The starting design is a 71-residue minibinder with a helix and several strands, and the model cannot seat it with confidence on its target, a bacterial helix-turn-helix domain-containing protein.

Target sequence: MFKGDSLKYIRTLHGMSRKELAEKIKVTEQMIWQYEVKNDMPDMKKVYDLSRILHVRTRFFFNEKTEYFYDKKIIQETIAFRSLNQSTSTKLLNKQHM

Starting binder: QLSFSEEQLEGFSRIIRRLGAEDLVTADVESILIRVYPSSYGDPNKYTIDIYAYREDGSTVVRRFEVEADQ

The predicted pose of the binder on its target:
């Protein structure tokens, strides 16, 4: 059974509005509301799109918890990005603060 | 529009910043696992998040957070 609470949860953890997610997977904001509130299952292509955008395996939408795993590459890139961001912050912050 | 690689980096960075956990993201960390538990404390608008930082020396740092869901 598709768990709309899981979708709302991971979307809000990423700091995305329903409108922003709708735009990324090419559905209406009302469709996102139906997925989250009515537990309406998206078609399989949309389920894969959600998993890719929100960085979870598809099974997350059918389970009670989420795990994110980040390897050393992502950690090192985050550290490097943090240092660069301090020197070029205005433009990058506008892309990231939302 | 953001690239797929940039979205992955942004997603991790947003989570770490949102939690105030930037001090766990250091050069001596080999990997990070984030576990998220919906409705853990009876408030449907809150989430429990555990961060496990696996350090290169084999040690593990674990921190737990409670966060509000945003719209």
């Amino acid at each position: 059974m598709f768990k709309g609470d899981s979708l709302k949860y991971i979307r809000t953890l990423h700091g995305m509005s329903r409108k922003e997610l709708a735009e990324k997977i090419k559905v209406t904001e009302q469709m996102i509301w139906q997925y989250e509130v009515k537990n309406d299952m998206p078609d399989m292509k949309k389920v894969y799109d959600l998993s890719r955008i929100l960085h979870v395996r598809t099974r997350f939408f059918f389970n009670e918890k989420t795990e994110y795993f980040y390897d050393k590459k992502i950690i090192q890139e985050t550290i490097a990005f943090r240092s660069l961001n301090q020197s070029t912050s205005t433009k990058l912050l506008n892309k990231q603060h939302m | 529009q953001l690239s797929f690689s940039e979205e992955q980096l942004e997603g991790f960075s947003r989570i770490i910043r949102r939690l105030g956990a930037e001090d766990l993201v250091t050069a001596d960390v080999e990997s990070i696992l984030i576990r998220v538990y919906p409705s853990s404390y009876g408030d449907p608008n809150k989430y429990t998040i555990d961060i496990y930082a696996y350090r290169e020396d084999g040690s593990t740092v674990v921190r737990r957070f409670e966060v509000e869901a945003d719209q």

Every structure and every gain or loss in binding described here is a prediction, with no measurement behind it. Each mutant is built on the best design so far, the incumbent, and compared with it. Mutations are always in the binder.

The first mutant is Arg35→Glu, in the first strand, where the uncertain pose leaves no contacts to assign to the arginine. The calculation favors it, and it becomes the incumbent. Glu35 forms a salt bridge with target Lys65, although it also lies against the like-charged Glu67. Swapping repulsion from that lysine for attraction probably helps the strand settle.

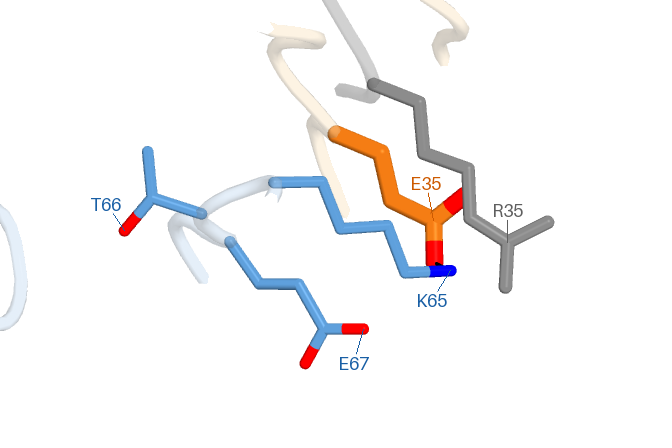
Arg35→Glu beside target Lys65, Thr66 and Glu67, with the old side chain gray, the new one orange and target residues blue. Here and below, any dashes link polar atoms that lie close in one sampled model; the description keeps to bonds found in a majority of the models.

Next, Gln8→Gly is paired with Glu30→Phe. Gln8, in the helix, grazes target Tyr70 and Ile74, while Glu30 makes a backbone-to-backbone hydrogen bond with target Lys72. The pair is disfavored, and the pose becomes uncertain again. Glycine tends to destabilize helices, and phenylalanine removes an acid near a lysine, so either could be responsible.

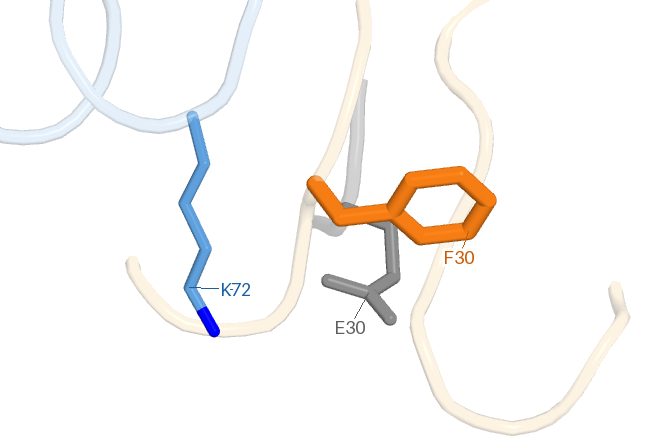
Glu30→Phe with target Lys72.

Phe12→Trp, Arg18→Lys and Lys46→Phe arrive together. Phe12 rests against target Tyr70, Ile74 and Thr78, Arg18 brushes Thr12, Leu13 and Gly15, and Lys46 has no consistent partner. This mutant is expected to be a weaker binder and has no dependable placement. Tryptophan may be too bulky for the site, though its effect is not isolated.

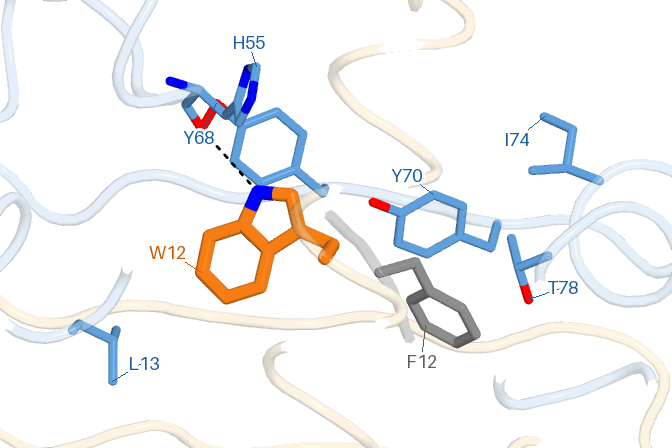
Phe12→Trp among target Leu13, His55, Tyr68, Tyr70, Ile74 and Thr78.

Another mutant combines Gly11→Leu, Lys46→Leu and Tyr47→Phe. Of the old residues only Tyr47 has a steady contact, with target Tyr9. The modelled interface improves, and all three are carried forward. Leu11 reaches target His14 and Tyr68, Phe47 keeps the Tyr9 contact, and Leu46 finds no regular partner. Leucine at 11 adds nonpolar surface and suits a helix better than glycine, a plausible source of the gain, but the credit belongs to the set.

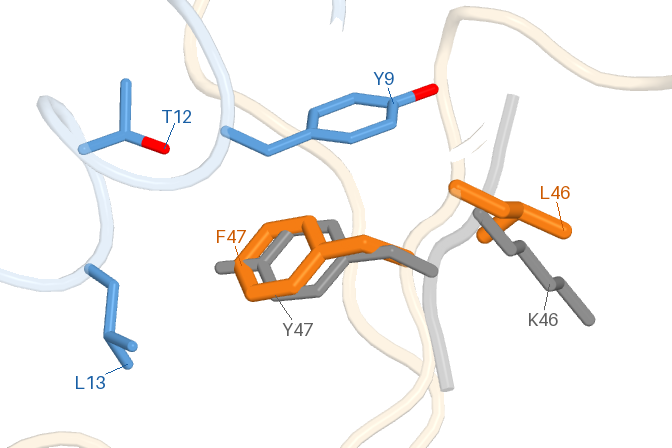
Tyr47→Phe and Lys46→Leu, with target Tyr9, Thr12 and Leu13.

Val25→Glu changes a loop residue that leans on target Thr78. The calculation strongly disfavors it, and the binder loses its defined position. A charged group is costly to shield from water, which probably makes it a poor replacement for valine against this target helix.

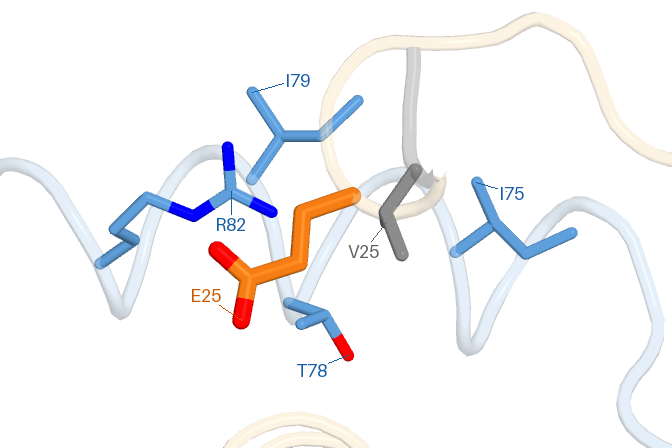
Val25→Glu, overlaid on the earlier pose, with target Ile75, Thr78, Ile79 and Arg82.

Two loop positions change in Thr26→Tyr with Ser39→Asp. Thr26 lightly contacts target Ile75 and Ile79, and Ser39 hydrogen bonds to target Asp5. A much weaker binder is expected, with no reliable pose. Aspartate would put one negative charge beside another where a hydrogen bond had been, though the larger residue at 26 may contribute too.

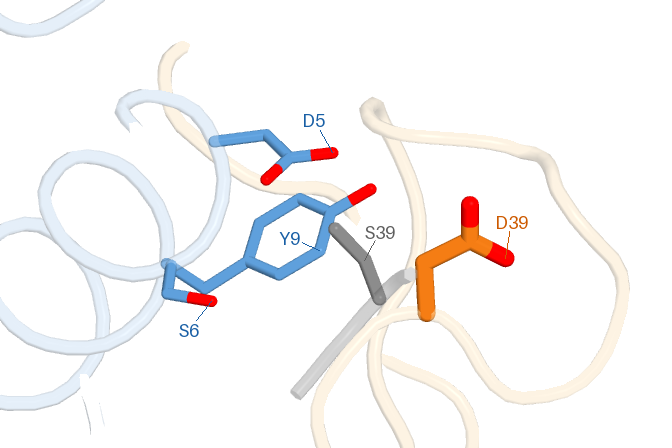
Ser39→Asp, overlaid on the earlier pose, with target Asp5, Ser6 and Tyr9.

Phe12→His alters the helix residue lying against target Tyr70, Ile74 and Thr78. It is favored and becomes the incumbent. His12 keeps Tyr70 and Ile74 but lets go of Thr78. Near the binder's N-terminus, Leu2 now meets target Glu77, and Ser3 hydrogen bonds to Lys73 and Glu77. Binder Leu9, Leu11 and Arg14 give up contacts with target Thr78, Tyr68 and His14, respectively. The smaller ring seems to let the helix reseat and engage its N-terminal end.

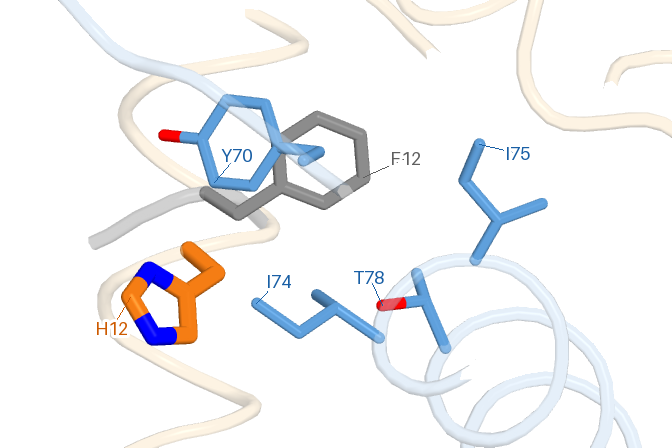
Phe12→His with target Tyr70, Ile74, Ile75 and Thr78.

Glu7→Arg reverses the charge of a helix residue that has no lasting contact with the target. The modelled interface deteriorates sharply, and the pose is no longer trustworthy. Direct contacts do not explain this; an effect on the binder's own helix or overall charge is possible.

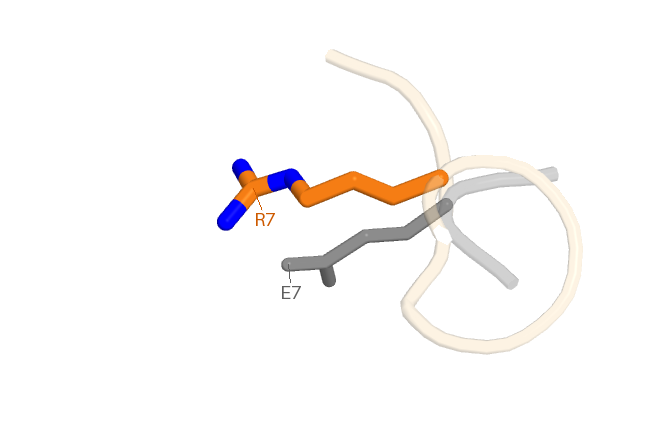
Glu7→Arg, with no target residue near enough to draw.

At the end of the first strand, Pro38→Ala replaces a ring nestled among target Lys3, Phe60, Asn63 and Glu64. The calculation disfavors the change. Ala38 holds no steady contact, and new ones from binder Leu33 to target Glu67 and from Glu35 to target Lys65 do not compensate. Proline probably both fills this niche and fixes the backbone's shape.

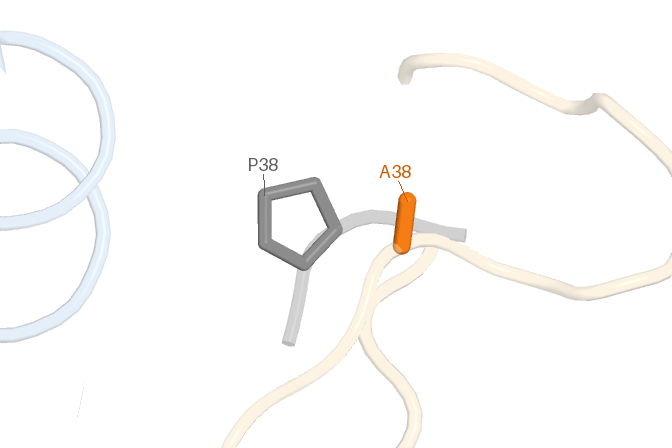
Pro38→Ala, with the old binder overlaid on the new pose and no target residue near enough to draw.

The next combination is Phe4→His, Leu11→Phe and Val25→Ile. In the incumbent, Phe4 lies against target Lys73, Ile74 and Glu77, Leu11 against His55, and Val25 against Thr78, Ile79 and Arg82. This mutant is expected to bind far more weakly. Ile25 retains the valine's contacts and Phe11 adds target His14 and Tyr68, but His4 keeps only Ile74, and Ser3 loses its hydrogen bonds to Lys73 and Glu77. A loosened N-terminus is the likeliest explanation, outweighing the contacts gained along the helix.

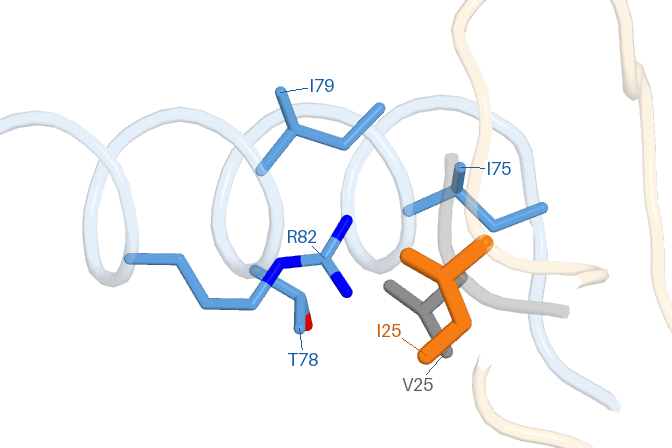
Val25→Ile with target Ile75, Thr78, Ile79 and Arg82.

Arg18→Leu comes with Pro38→Ser. Arg18 now lies along target Leu13 and hydrogen bonds to its backbone, while Pro38 occupies the niche by Phe60. The pair is heavily disfavored. Leu18 still touches Leu13, but its side chain cannot hydrogen bond. Ser38 trades the ring's packing for a backbone bond to target Glu64, while binder Val36 loses target Phe60 and Phe47 loses Asp5 and Ser6. That fits a need for proline, although both mutations may cost something.

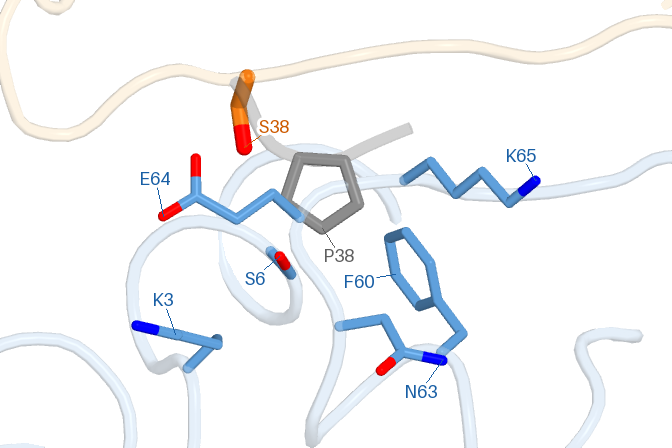
Pro38→Ser with target Lys3, Ser6, Phe60, Asn63, Glu64 and Lys65.

Arg18→Thr, Asp28→Met and Ile32→Phe make up another mutant. Arg18 holds target Leu13, Asp28 skims Lys72, and Ile32 pairs its backbone with Tyr70 while its side chain meets Tyr70 and Ile75. The modelled interface deteriorates greatly, leaving no settled pose. Threonine is probably too short to replace the arginine's hydrogen bond, but the three effects cannot be separated.

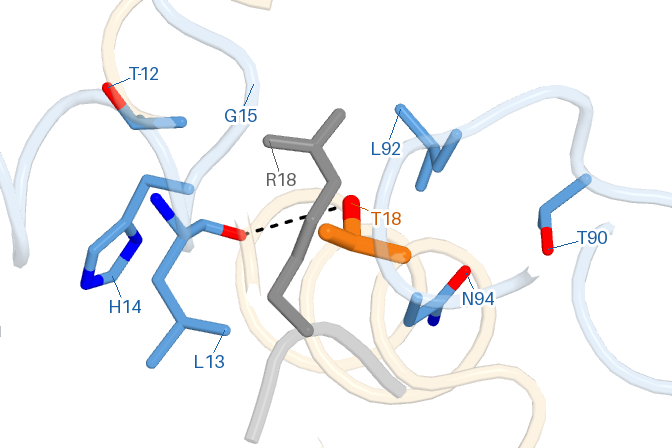
Arg18→Thr with target Thr12, Leu13, His14, Gly15, Thr90, Leu92 and Asn94.

Then come Asp28→Asn, Ile34→Lys and Phe47→Tyr. Asp28 is at the edge of target Lys72, Ile34 meets Tyr68 through both backbone and side chain, and Phe47 sits among Asp5, Ser6, Tyr9 and Phe60. Predicted binding is much weaker, and the model cannot place the binder reliably. A charge at the nonpolar position 34 is the natural suspect, since earlier designs held a pose with tyrosine at 47.

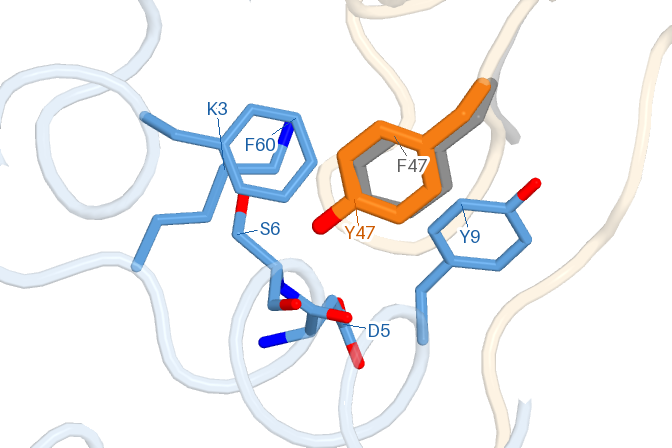
Phe47→Tyr, overlaid on the earlier pose, with target Lys3, Asp5, Ser6, Tyr9 and Phe60.

Phe4→Gln, Glu30→Met and Ala69→Gln touch widely spaced sites. Phe4 covers target Lys73, Ile74 and Glu77, Glu30 pairs with the backbone of Lys72, and Ala69 tucks against Asp5 and Tyr9 with a backbone hydrogen bond to Thr12. The calculation disfavors this set by a wide margin and yields no clear pose. Losing the ring at 4 or crowding the space at 69 could each account for it.

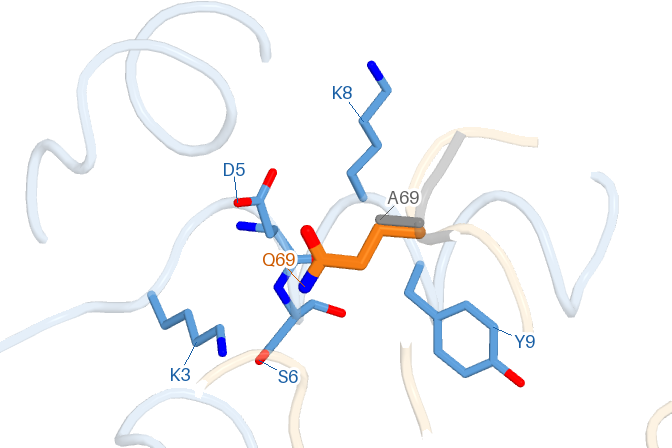
Ala69→Gln, overlaid on the earlier pose, with target Lys3, Asp5, Ser6, Lys8 and Tyr9.

Phe4→Tyr is joined by Ser31→His and Glu35→Lys. Phe4 has the same partners, Ser31 touches target Phe69, and Glu35 makes the salt bridge with target Lys65. A far weaker binder is expected, again without a firm placement. Lysine restores the positive charge that position 35 had at the start and probably repels Lys65, so this says little about the other two mutations.

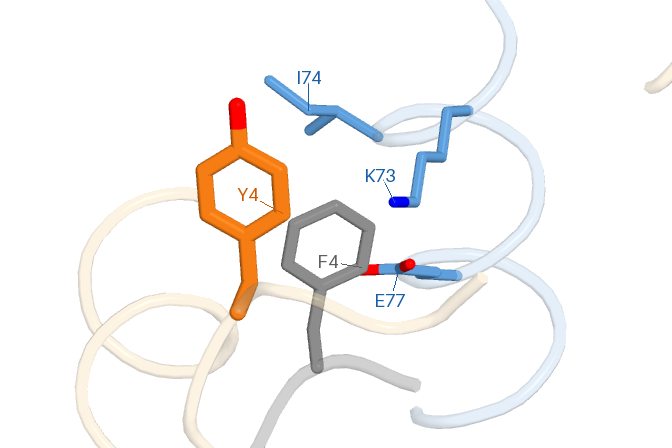
Phe4→Tyr with target Lys73, Ile74 and Glu77.

Val36→Ile is combined with Asn45→Ser. Val36 contacts target Tyr9, Phe60 and Thr66 and pairs with the Thr66 backbone, while Asn45, in a loop, only grazes Asp5. The modelled interface improves greatly, making this the incumbent. Both new residues keep the old partners, and binder Leu19 loses its contact with target Tyr68, so the contacts alone do not explain the gain. Isoleucine's extra carbon may fill the aromatic pocket more snugly while still suiting a strand, but Ser45 could share the credit.

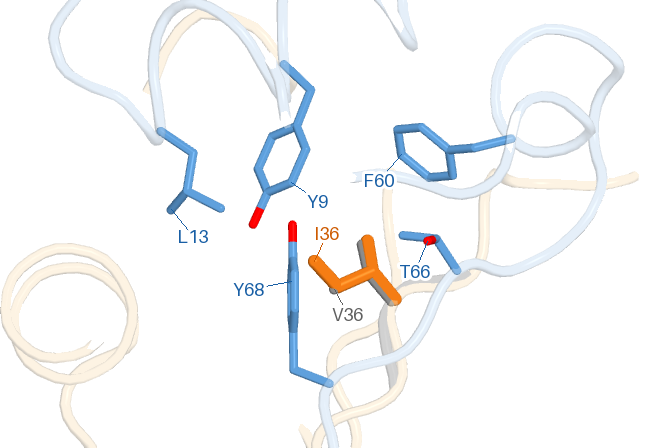
Val36→Ile with target Tyr9, Leu13, Phe60, Thr66 and Tyr68.

On that background come Leu9→Met, Ile32→Phe and Glu56→Lys. Leu9 contacts target Glu77 and Phe81, Ile32 lies against Tyr70 and Ile75, and Glu56 forms a salt bridge with Lys72. The set is disfavored. Phe32 preserves the isoleucine's contacts, but Met9 loses Phe81 and Lys56 puts a positive charge beside Lys72. Some N-terminal contacts with target Lys73 and Glu77 also disappear, despite gains elsewhere. Charge repulsion and lost packing are both plausible causes.

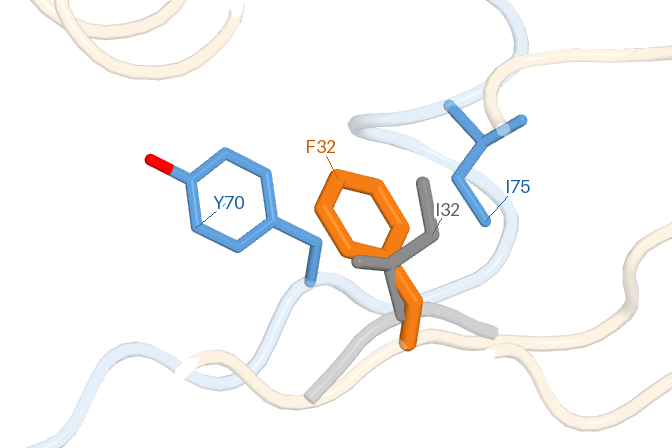
Ile32→Phe with target Tyr70 and Ile75.

Val25→Trp enlarges the loop residue that contacts target Thr78, Ile79 and Arg82 and makes a backbone hydrogen bond to Arg82. The modelled interface deteriorates. Trp25 keeps Thr78 but shifts toward Tyr70 and Ile75, abandoning Ile79 and Arg82. Binder Ile16 loses target Tyr70 and Ala69 loses Lys8, though Ile49 gains Tyr9. Together with the glutamate result, this suggests that the site needs a compact side chain as well as a nonpolar one.

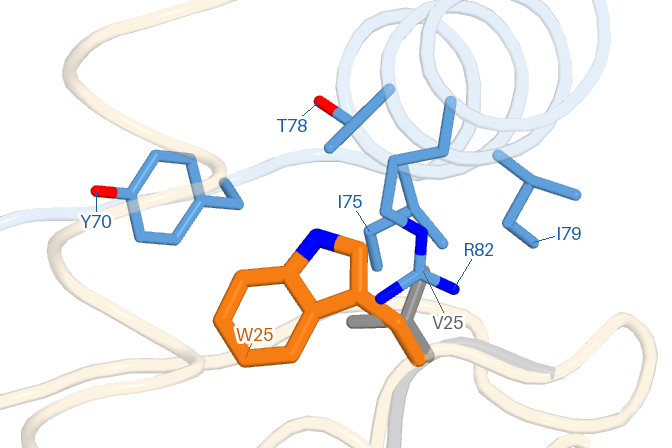
Val25→Trp with target Tyr70, Ile75, Thr78, Ile79 and Arg82.

Arg18→Asn is paired with Glu68→Arg. Arg18 has its packing and hydrogen bond with target Leu13, while binder Glu68, in the third strand, just reaches target Tyr9. The calculation strongly disfavors the pair. Asn18 hardly meets Leu13, and Arg68 remains marginal at Tyr9. Leu11 gains target Leu13, His14 and Tyr68, but Leu2 and Ser3 release Glu77. The helix may shift without the long arginine to hold it, although the charge reversal at 68 could also matter.

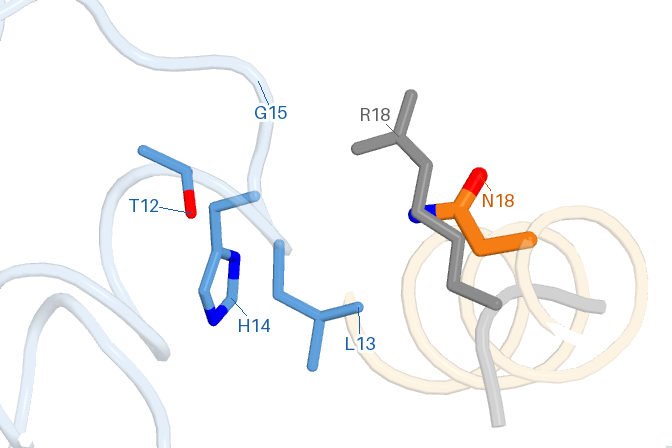
Arg18→Asn with target Thr12, Leu13, His14 and Gly15.

The best design overall is the Val36→Ile, Asn45→Ser mutant, which also carries Arg35→Glu, Gly11→Leu, Lys46→Leu, Tyr47→Phe and Phe12→His. It has a confidently modelled interface and is expected to be a much stronger binder than the starting design.

Final binder: QLSFSEEQLELHSRIIRRLGAEDLVTADVESILIEIYPSSYGDPSLFTIDIYAYREDGSTVVRRFEVEADQ

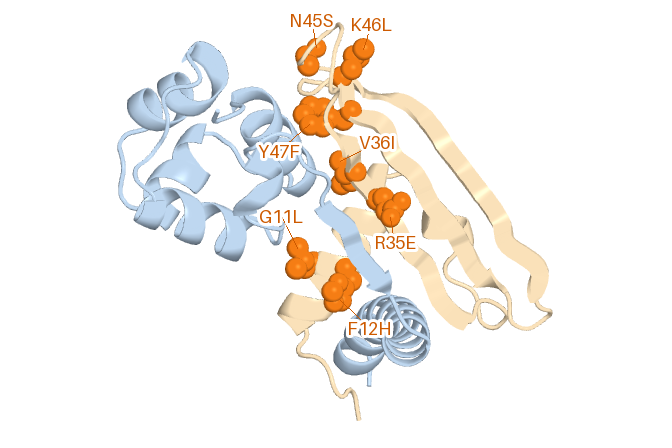
The whole final complex, with the target pale blue, the binder pale orange and side chains that differ from the start as orange spheres.

For this target, the predictions favor a binder strand that runs alongside the target's, with binder residues 30, 32, 34 and 36 pairing with the backbones of Lys72, Tyr70, Tyr68 and Thr66. Isoleucines at 32, 34 and 36 supply nonpolar packing, and Ile36, Pro38 and Phe47 gather around target Phe60, with Ile36 and Phe47 also covering Tyr9. Acids at 35 and 56 complement target Lys65 and Lys72.

Along the binder helix, the calculation favors histidine over phenylalanine at 12, against target Tyr70 and Ile74. The best design also has Ser3 and Phe4 holding target Lys73 and Glu77, Leu9 against Phe81, and Arg18 reaching the Leu13 backbone. Every mutant that replaces Phe4 or Arg18 is disfavored, though always alongside other mutations. In the loop after the helix, position 25 does best with a small nonpolar residue against target Thr78 and Ile79.

The clearest things to avoid, according to single mutations, are glutamate or tryptophan at 25, alanine at 38, and arginine at 7 or 35. The combined mutants add more tentative warnings against lysine at 34, 35 or 56, and against an acid at 39 facing target Asp5.